# Fitting a minibinder to an Mrr endonuclease domain

A phenylalanine on a short helix sits at the heart of this site, with tyrosines and charged side chains nearby. It belongs to a type IV restriction endonuclease Mrr domain-containing protein from Bdellovibrionota, possibly represented here by a single domain. The structures were modeled rather than measured, so read every effect on binding as a prediction.

Target sequence: MSSLVKKFVTSCTLTFKAFEHEVIISKNQSNMWNFMAVNKRKDKVYAVYCAPRLASAKALVKVAMKKVPPDARLVVVTSEFTIEEKMQAEQDGYTLVTLSLLSKYGTEMLDLRQRDGEEVSNLLSA

Starting binder, 66 residues in three helices: NLDISDDELRRAIRTLRRLMRALRRNAGDRAATAEARAETLDLILDFGDNPRFEAADDALLREAAQ

Structure prediction before any mutation:
Amino acid sequence: MSSLVKKFVTSCTLTFKAFEHEVIISKNQSNMWNFMAVNKRKDKVYAVYCAPRLASAKALVKVAMKKVPPDARLVVVTSEFTIEEKMQAEQDGYTLVTLSLLSKYGTEMLDLRQRDGEEVSNLLSA
Amino acid sequence: NLDISDDELRRAIRTLRRLMRALRRNAGDRAATAEARAETLDLILDFGDNPRFEAADDALLREAAQ
């Protein structure tokens, strides 16, 4: 896994943690997602597939849809997508979001945590 | 088939704004904000790929910034 992809996955995990979800990293290479995100009540489970460039991953997303457990929802996080890609995700039944959309609200979560006096730069430099 | 009524969409956006205001009001209280932080993600994931939600959310954010 390239350094760029690793950093993208790390950013996604930090964002889901900011929303108070437990992140469970998959070490199983046959899984088509990078981590599972589970809320505190454990009644919502997300399988998160991190694809910085969705165009390069479309076939793998289709495989992920077939493999995702029935109790989980597939969430594909990308850097950006076209209108056609968004429409395809709706037709296929997976959630497609950009990291920037999640970060818009996740930054608000981090800012709220930082009001306890901690430096924001230390968290964002990781 | 994404047949979301106008009322459901409007309620989702009002819920998001209420959650964000509650989070800001209780800033620094990790236990008090934990459920609201998780609910905000669920709401964004439920409606985030809906173009009507994005347009309405942007309009509400513009109003709040004024």
């Amino acid at each position: 896994m390239s350094s760029l992809v690793k950093k993208f996955v790390t950013s996604c995990t930090l964002t889901f943690k900011a929303f108070e979800h437990e992140v469970i990293i998959s070490k199983n290479q046959s899984n088509m997602w990078n981590f599972m995100a589970v809320n505190k009540r454990k009644d919502k489970v997300y399988a998160v597939y991190c694809a910085p460039r969705l165009a390069s991953a479309k076939a793998l997303v289709k495989v992920a849809m077939k493999k995702v457990p029935p109790d989980a929802r597939l969430v594909v996080v990308t850097s950006e997508f076209t209108i056609e890609e968004k429409m395809q995700a709706e037709q296929d039944g997976y959630t497609l979001v950009t990291l920037s959309l999640l970060s818009k609200y996740g930054t608000e979560m981090l800012d709220l945590r930082q009001r306890d006096g901690e430096e924001v730069s230390n968290l964002l430099s990781a | 088939n994404l047949d979301i009524s106008d009322d459901e969409l409007r309620r989702a956006i009002r819920t998001l704004r209420r959650l964000m205001r509650a989070l800001r009001r209780n800033a620094g209280d990790r236990a008090a904000t934990a459920e609201a932080r998780a609910e905000t993600l669920d709401l964004i994931l439920d409606f985030g790929d809906n173009p009507r939600f994005e347009a309405a959310d942007d309009a509400l954010l513009r109003e709040a910034a004024q």

The binder's second helix made most of the starting contacts. Its L41 lay against target F16, F19, H21 and Y46, and its L45 against target Y46, V75, T95 and V97. Each round changed the best design so far, called the parent.

## Round 1: R37I and E39D

For R37I with E39D, the model predicted improved binding. In helix 2, binder R37 had formed a salt bridge with target E20 and a hydrogen bond to the A18 backbone. Isoleucine gave up both, stayed against F19 and E20, and reached M109 and R113, plausibly suiting their nonpolar surfaces. Binder D39 gained a salt bridge with target R41 that the glutamate had lacked. The pose shifted, and either substitution could have supplied the gain. This became the parent.

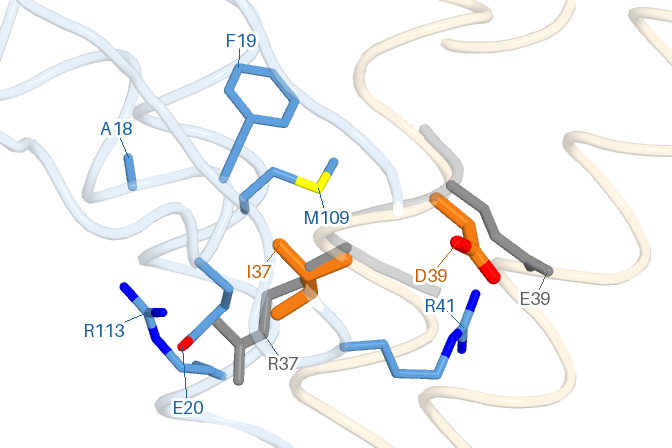
R37I and E39D near target A18, F19, E20, R41, M109 and R113, with old side chains gray, new ones orange and target residues blue. Throughout, dashed lines are the polar contacts of just the one model drawn; the text goes by what most predictions agree on, which may be fewer bonds.

## Round 2: A27H, A34R and A65W

The predicted interface for A27H, A34R and A65W was far worse than the parent's. Binder A34 had rested on target E20. Arginine formed salt bridges with E20 and E118 but also approached target R113, where repulsion may have offset them. Binder H27 and W65 only grazed the target. The parent stayed.

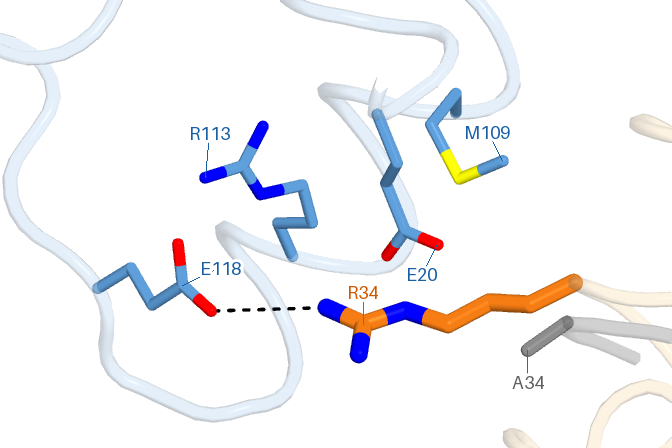
A34R near target E20, M109, R113 and E118, with the old binder laid onto the new pose.

## Round 3: E35D and D46L

Set against the parent, the E35D and D46L variant was predicted to be inferior and was dropped. Binder D35 preserved the salt bridge with target R41. Leucine at binder position 46, however, lost the aspartate's bridge to target R73 and found no steady replacement contact. Binder D42 also parted from R73, so leaving that arginine without its acidic partners was a plausible cost.

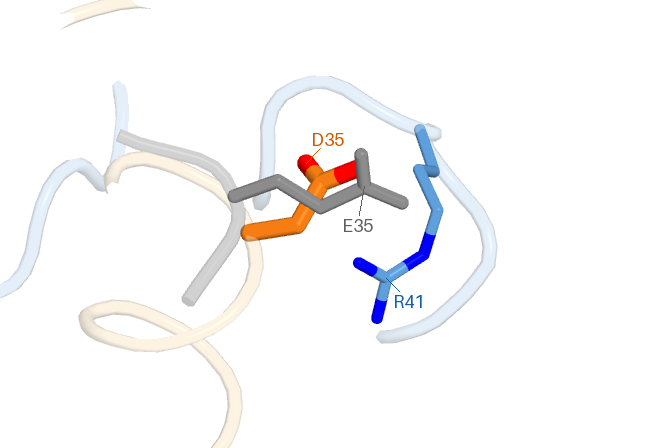
E35D beside target R41.

## Round 4: L2F, A38E and A65M

When L2F, A38E and A65M entered the parent, predicted binding declined sharply. The model could not place the variant reliably. In the parent, binder L2 had brushed target E90, and A65 had no steady contact. Binder A38 had sat close to target F19, E20, H21 and N39, where glutamate might have brought both crowding and repulsion from E20.

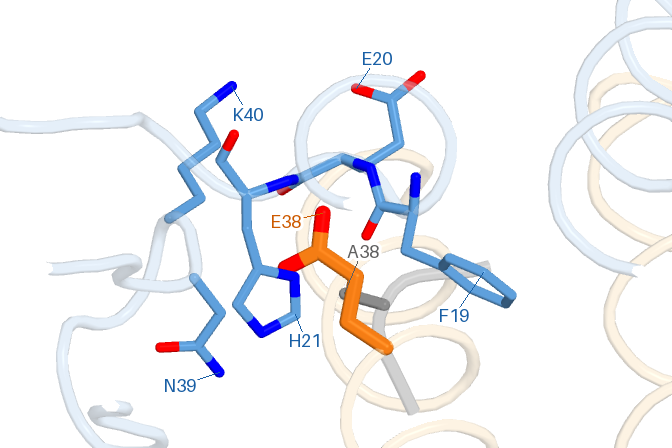
A38E near target F19, E20, H21, N39 and K40, with the variant laid onto the parent's pose.

## Round 5: L2N and D49I

Modeling L2N with D49I indicated greatly impaired binding. Binder D49, in the loop after helix 2, had leaned on target L101. Isoleucine might seem a natural partner for leucine, but no dependable pose emerged. The aspartate may have helped shape the loop, although L2N could also have been responsible.

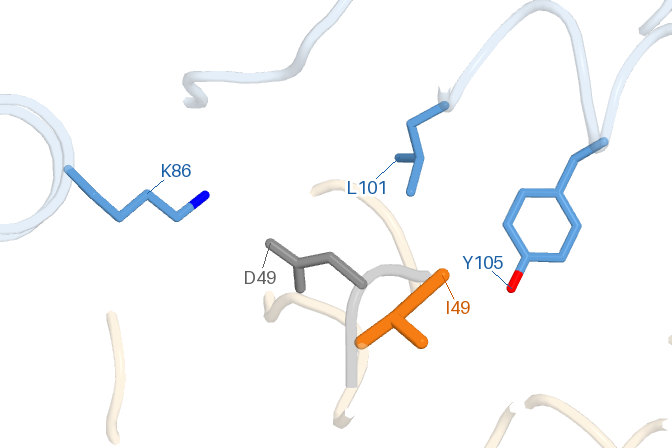
D49I near target K86, L101 and Y105, with the variant laid onto the parent's pose.

## Round 6: L23F, L41R and D49S

With L23F, L41R and D49S, the computed interface was much poorer than the parent's, and its placement was uncertain. Binder L41 had nestled among target F16, F19, H21 and Y46, and burying a charge among those rings would probably be costly. The other substitutions altered a glancing contact with target L112 and the loop contact with L101, so the cause was not isolated.

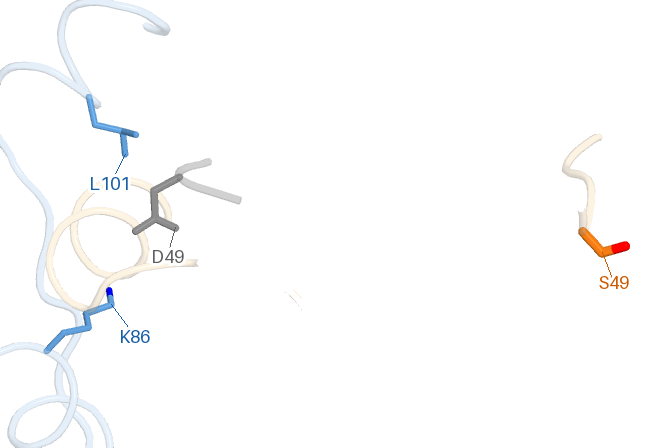
D49S near target K86 and L101, with the variant laid onto the parent's pose.

## Round 7: A38H and E54D

The A38H and E54D variant proved far inferior to the parent in predicted binding. No trustworthy pose was found. Histidine put a ring where the binder's small alanine had approached target F19 and H21. In helix 3, shortening binder E54 may also have compromised its salt bridge with target K104.

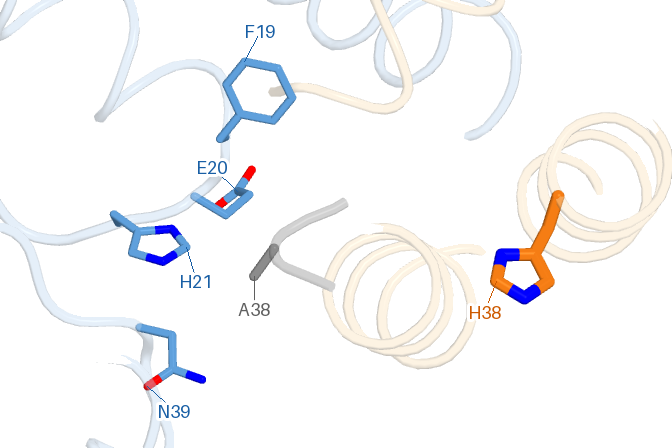
A38H near target F19, E20, H21 and N39, with the variant laid onto the parent's pose.

## Round 8: D42Y and A65I

Introducing D42Y and A65I lowered predicted binding. Binder D42 had formed salt bridges with target K44 and R73 and a hydrogen bond to Y46. Tyrosine retained only packing against K44, perhaps giving up polar contacts without fitting well in their place. Binder I65 gained contact with target R115, but the parent was kept.

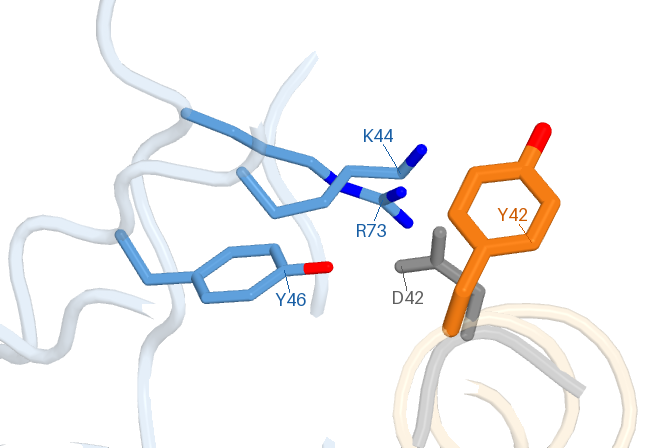
D42Y near target K44, Y46 and R73.

## Round 9: L2V and A38L

The model reported severely impaired binding for L2V with A38L and could not settle on a pose. Leucine is uncharged, so if binder position 38 was responsible, bulk beside target F19 and H21 offered a simpler explanation than charge. The accompanying change at the binder's N-terminus left that uncertain.

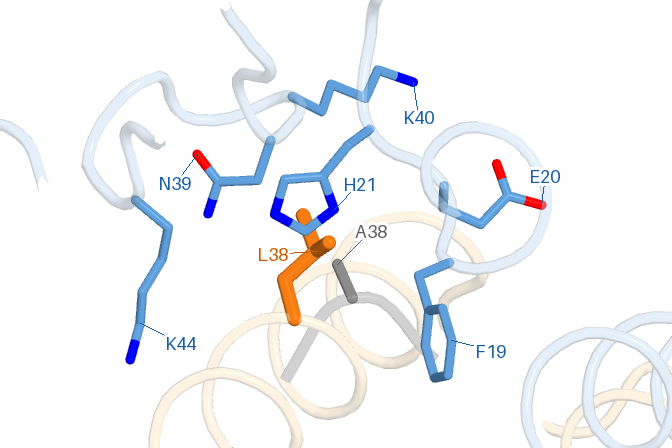
A38L near target F19, E20, H21, N39, K40 and K44, with the variant laid onto the parent's pose.

## Round 10: G28S and L61H

The interface expected for G28S with L61H was far worse than the parent's. Binder L61 in helix 3 had pressed against target E108, which the more polar histidine merely skimmed. In the loop, binder S28 lost glycine's faint contact with target D116. The pose shifted and salt bridges to target R41 and R73 broke, suggesting that the disturbance spread to helix 2.

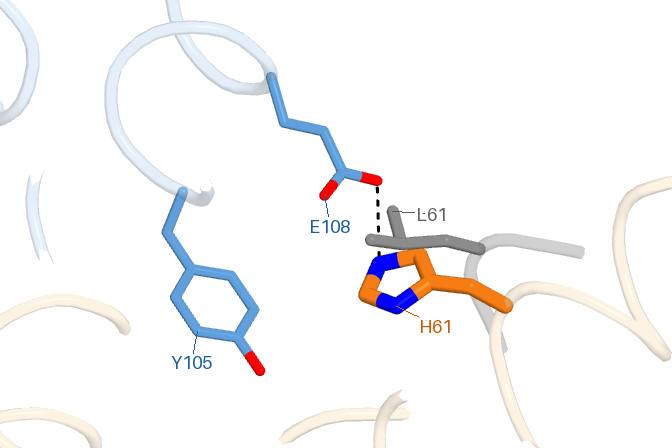
L61H near target Y105 and E108, with the old binder laid onto the new pose.

## Round 11: L2K and A38M

Compared with the parent, the L2K and A38M variant was predicted to bind far less well, with no reliable placement. Even flexible methionine apparently could not stand in for binder A38 beside target F19 and H21. The repeated pattern suggested a tight space, though a second substitution again clouded the test.

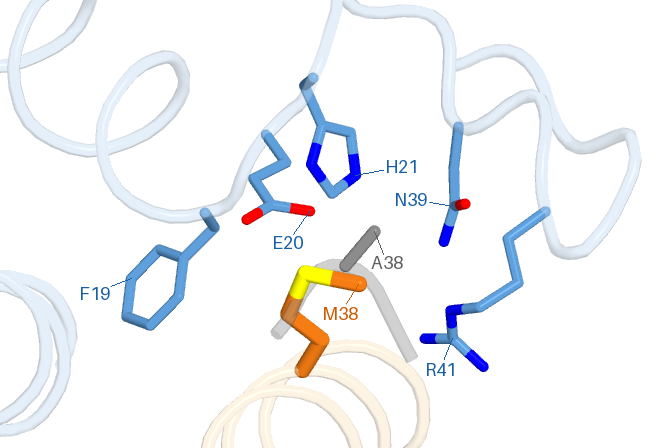
A38M near target F19, E20, H21, N39 and R41.

## Round 12: L23I and I37T

When L23I and I37T were introduced, predicted binding held roughly steady. Binder T37, branched like isoleucine, retained contact with target F19, E20, M109 and R113. In helix 1, binder I23 lay against target M109, L112 and R113, whereas leucine had only brushed L112. Salt bridges to target R41 and R73 were lost while one to E20 formed, so gains and losses may have balanced. The parent remained.

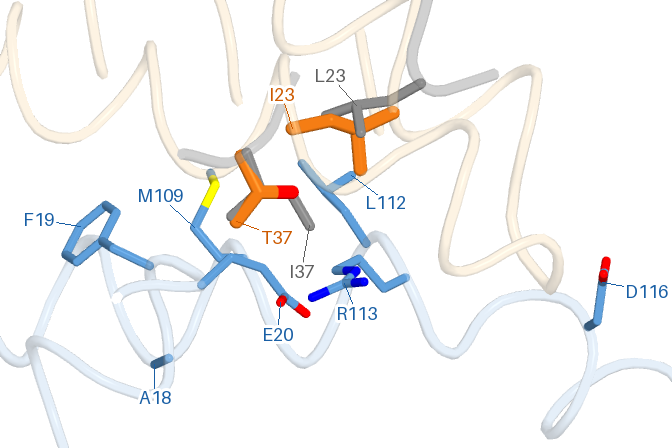
I37T and L23I near target A18, F19, E20, M109, L112, R113 and D116.

## Round 13: I44V and D57F

Model output for I44V with D57F showed improved binding. Binder V44 kept isoleucine's contacts with target F19 and Y105. In helix 3, binder D57 had paired with target K104 but sat near the like charge of E108. Phenylalanine removed both interactions and lay across target Y105, E108 and M109. Better packing and less repulsion were a plausible explanation, though valine's share was unknown. Both substitutions were carried forward.

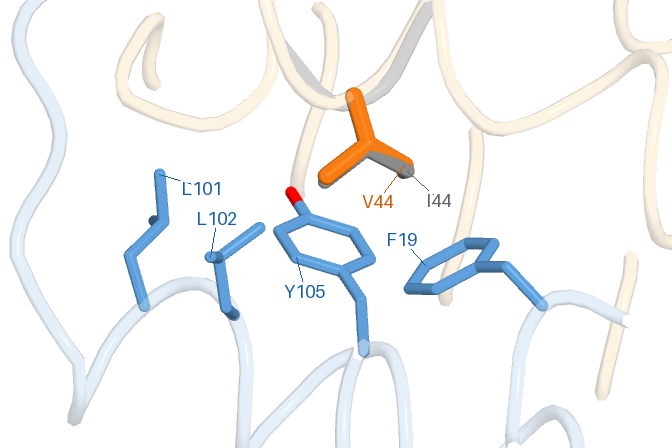
I44V near target F19, L101, L102 and Y105.

## Round 14: D49S, F53L and L61T

The modeled interface for D49S, F53L and L61T fell far below that of the new parent. Binder F53 had rested on target Y105, and leucine lost that contact. Binder T61 hardly reached target E108 and L112, which leucine had covered, while S49 remained marginal at L101. Smaller side chains probably left helix 3 poorly seated.

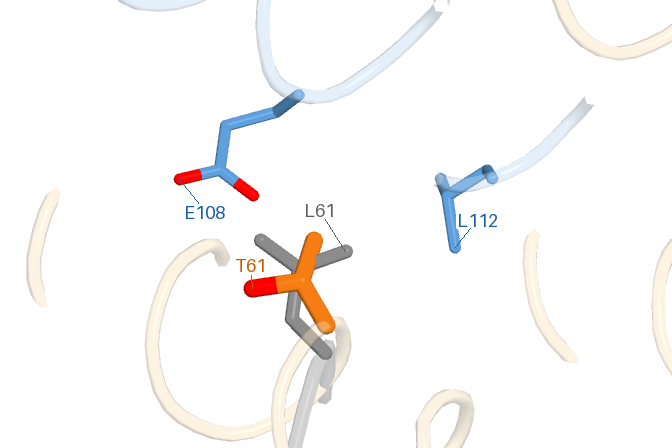
L61T near target E108 and L112.

## Round 15: E35R, D42P and F57W

Set against the parent, the E35R, D42P and F57W variant was superior in predicted binding. Binder W57 lay on target Y105, E108 and L112 and added a hydrogen bond to E108, which phenylalanine could not donate. Binder R35 replaced a salt bridge to target R41 with a like-charge contact. Binder P42 touched target K44 but surrendered the aspartate's polar bonds, so their loss alone need not explain round 8. Tryptophan may have outweighed these apparent costs, but it was not tested alone. All three entered the parent.

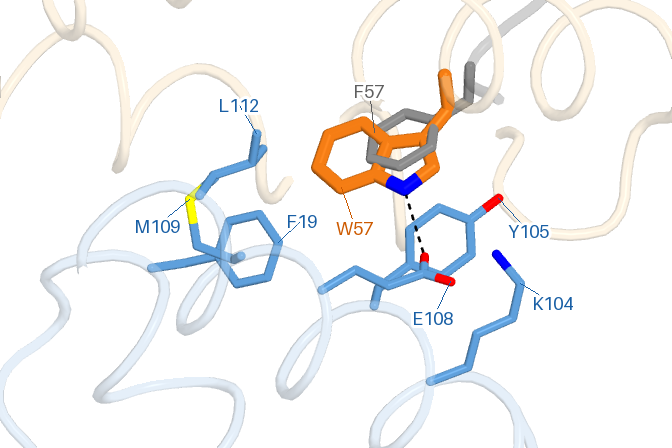
F57W near target F19, K104, Y105, E108, M109 and L112.

## Round 16: L2V, A31R and D46R

Adding L2V, A31R and D46R caused a steep decline in predicted binding. Binder positions 2 and 31 had no steady target contact before or after. D46R removed the salt bridge to target R73, as D46L had, and introduced a charge that could repel it. The pose shifted, and binder contacts with target F19, M109 and R113 were lost.

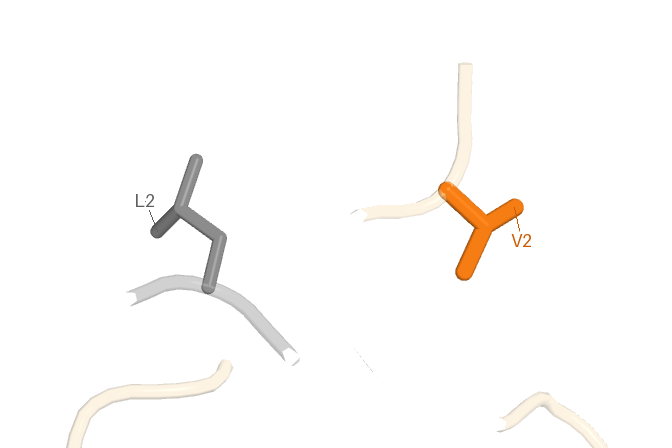
L2V with the old binder laid onto the new pose and no target residue close enough to draw.

## What the target wants

The best design came from round 15 and carried E35R, R37I, E39D, D42P, I44V and D57W relative to the start. Its predicted binding was far better, and its interface was modeled with confidence.

Final sequence: NLDISDDELRRAIRTLRRLMRALRRNAGDRAATARAIADTLPLVLDFGDNPRFEAAWDALLREAAQ

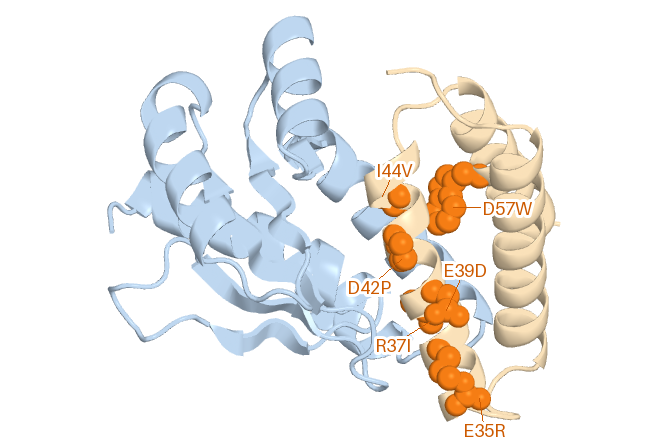
The final complex, with the target pale blue, the binder pale orange and side chains that differ from the start as orange spheres.

The predictions favored nonpolar coverage around target F19 and Y46, supplied by binder L41 and L45 and a branched residue at 37 and 44. Along the target helix bearing Y105, E108 and L112, they favored aromatics at binder 53 and 57 and leucine at 61. An acid at binder 46 opposite target R73 persisted in every parent, whereas salt bridges to target R41 and K44 proved dispensable in the best model.

The predictions argued against enlarging binder A38, putting a charge at 41, shrinking the helix 3 contacts, or replacing D46 or D49. Because substitutions always came in groups, each of these preferences remained an inference.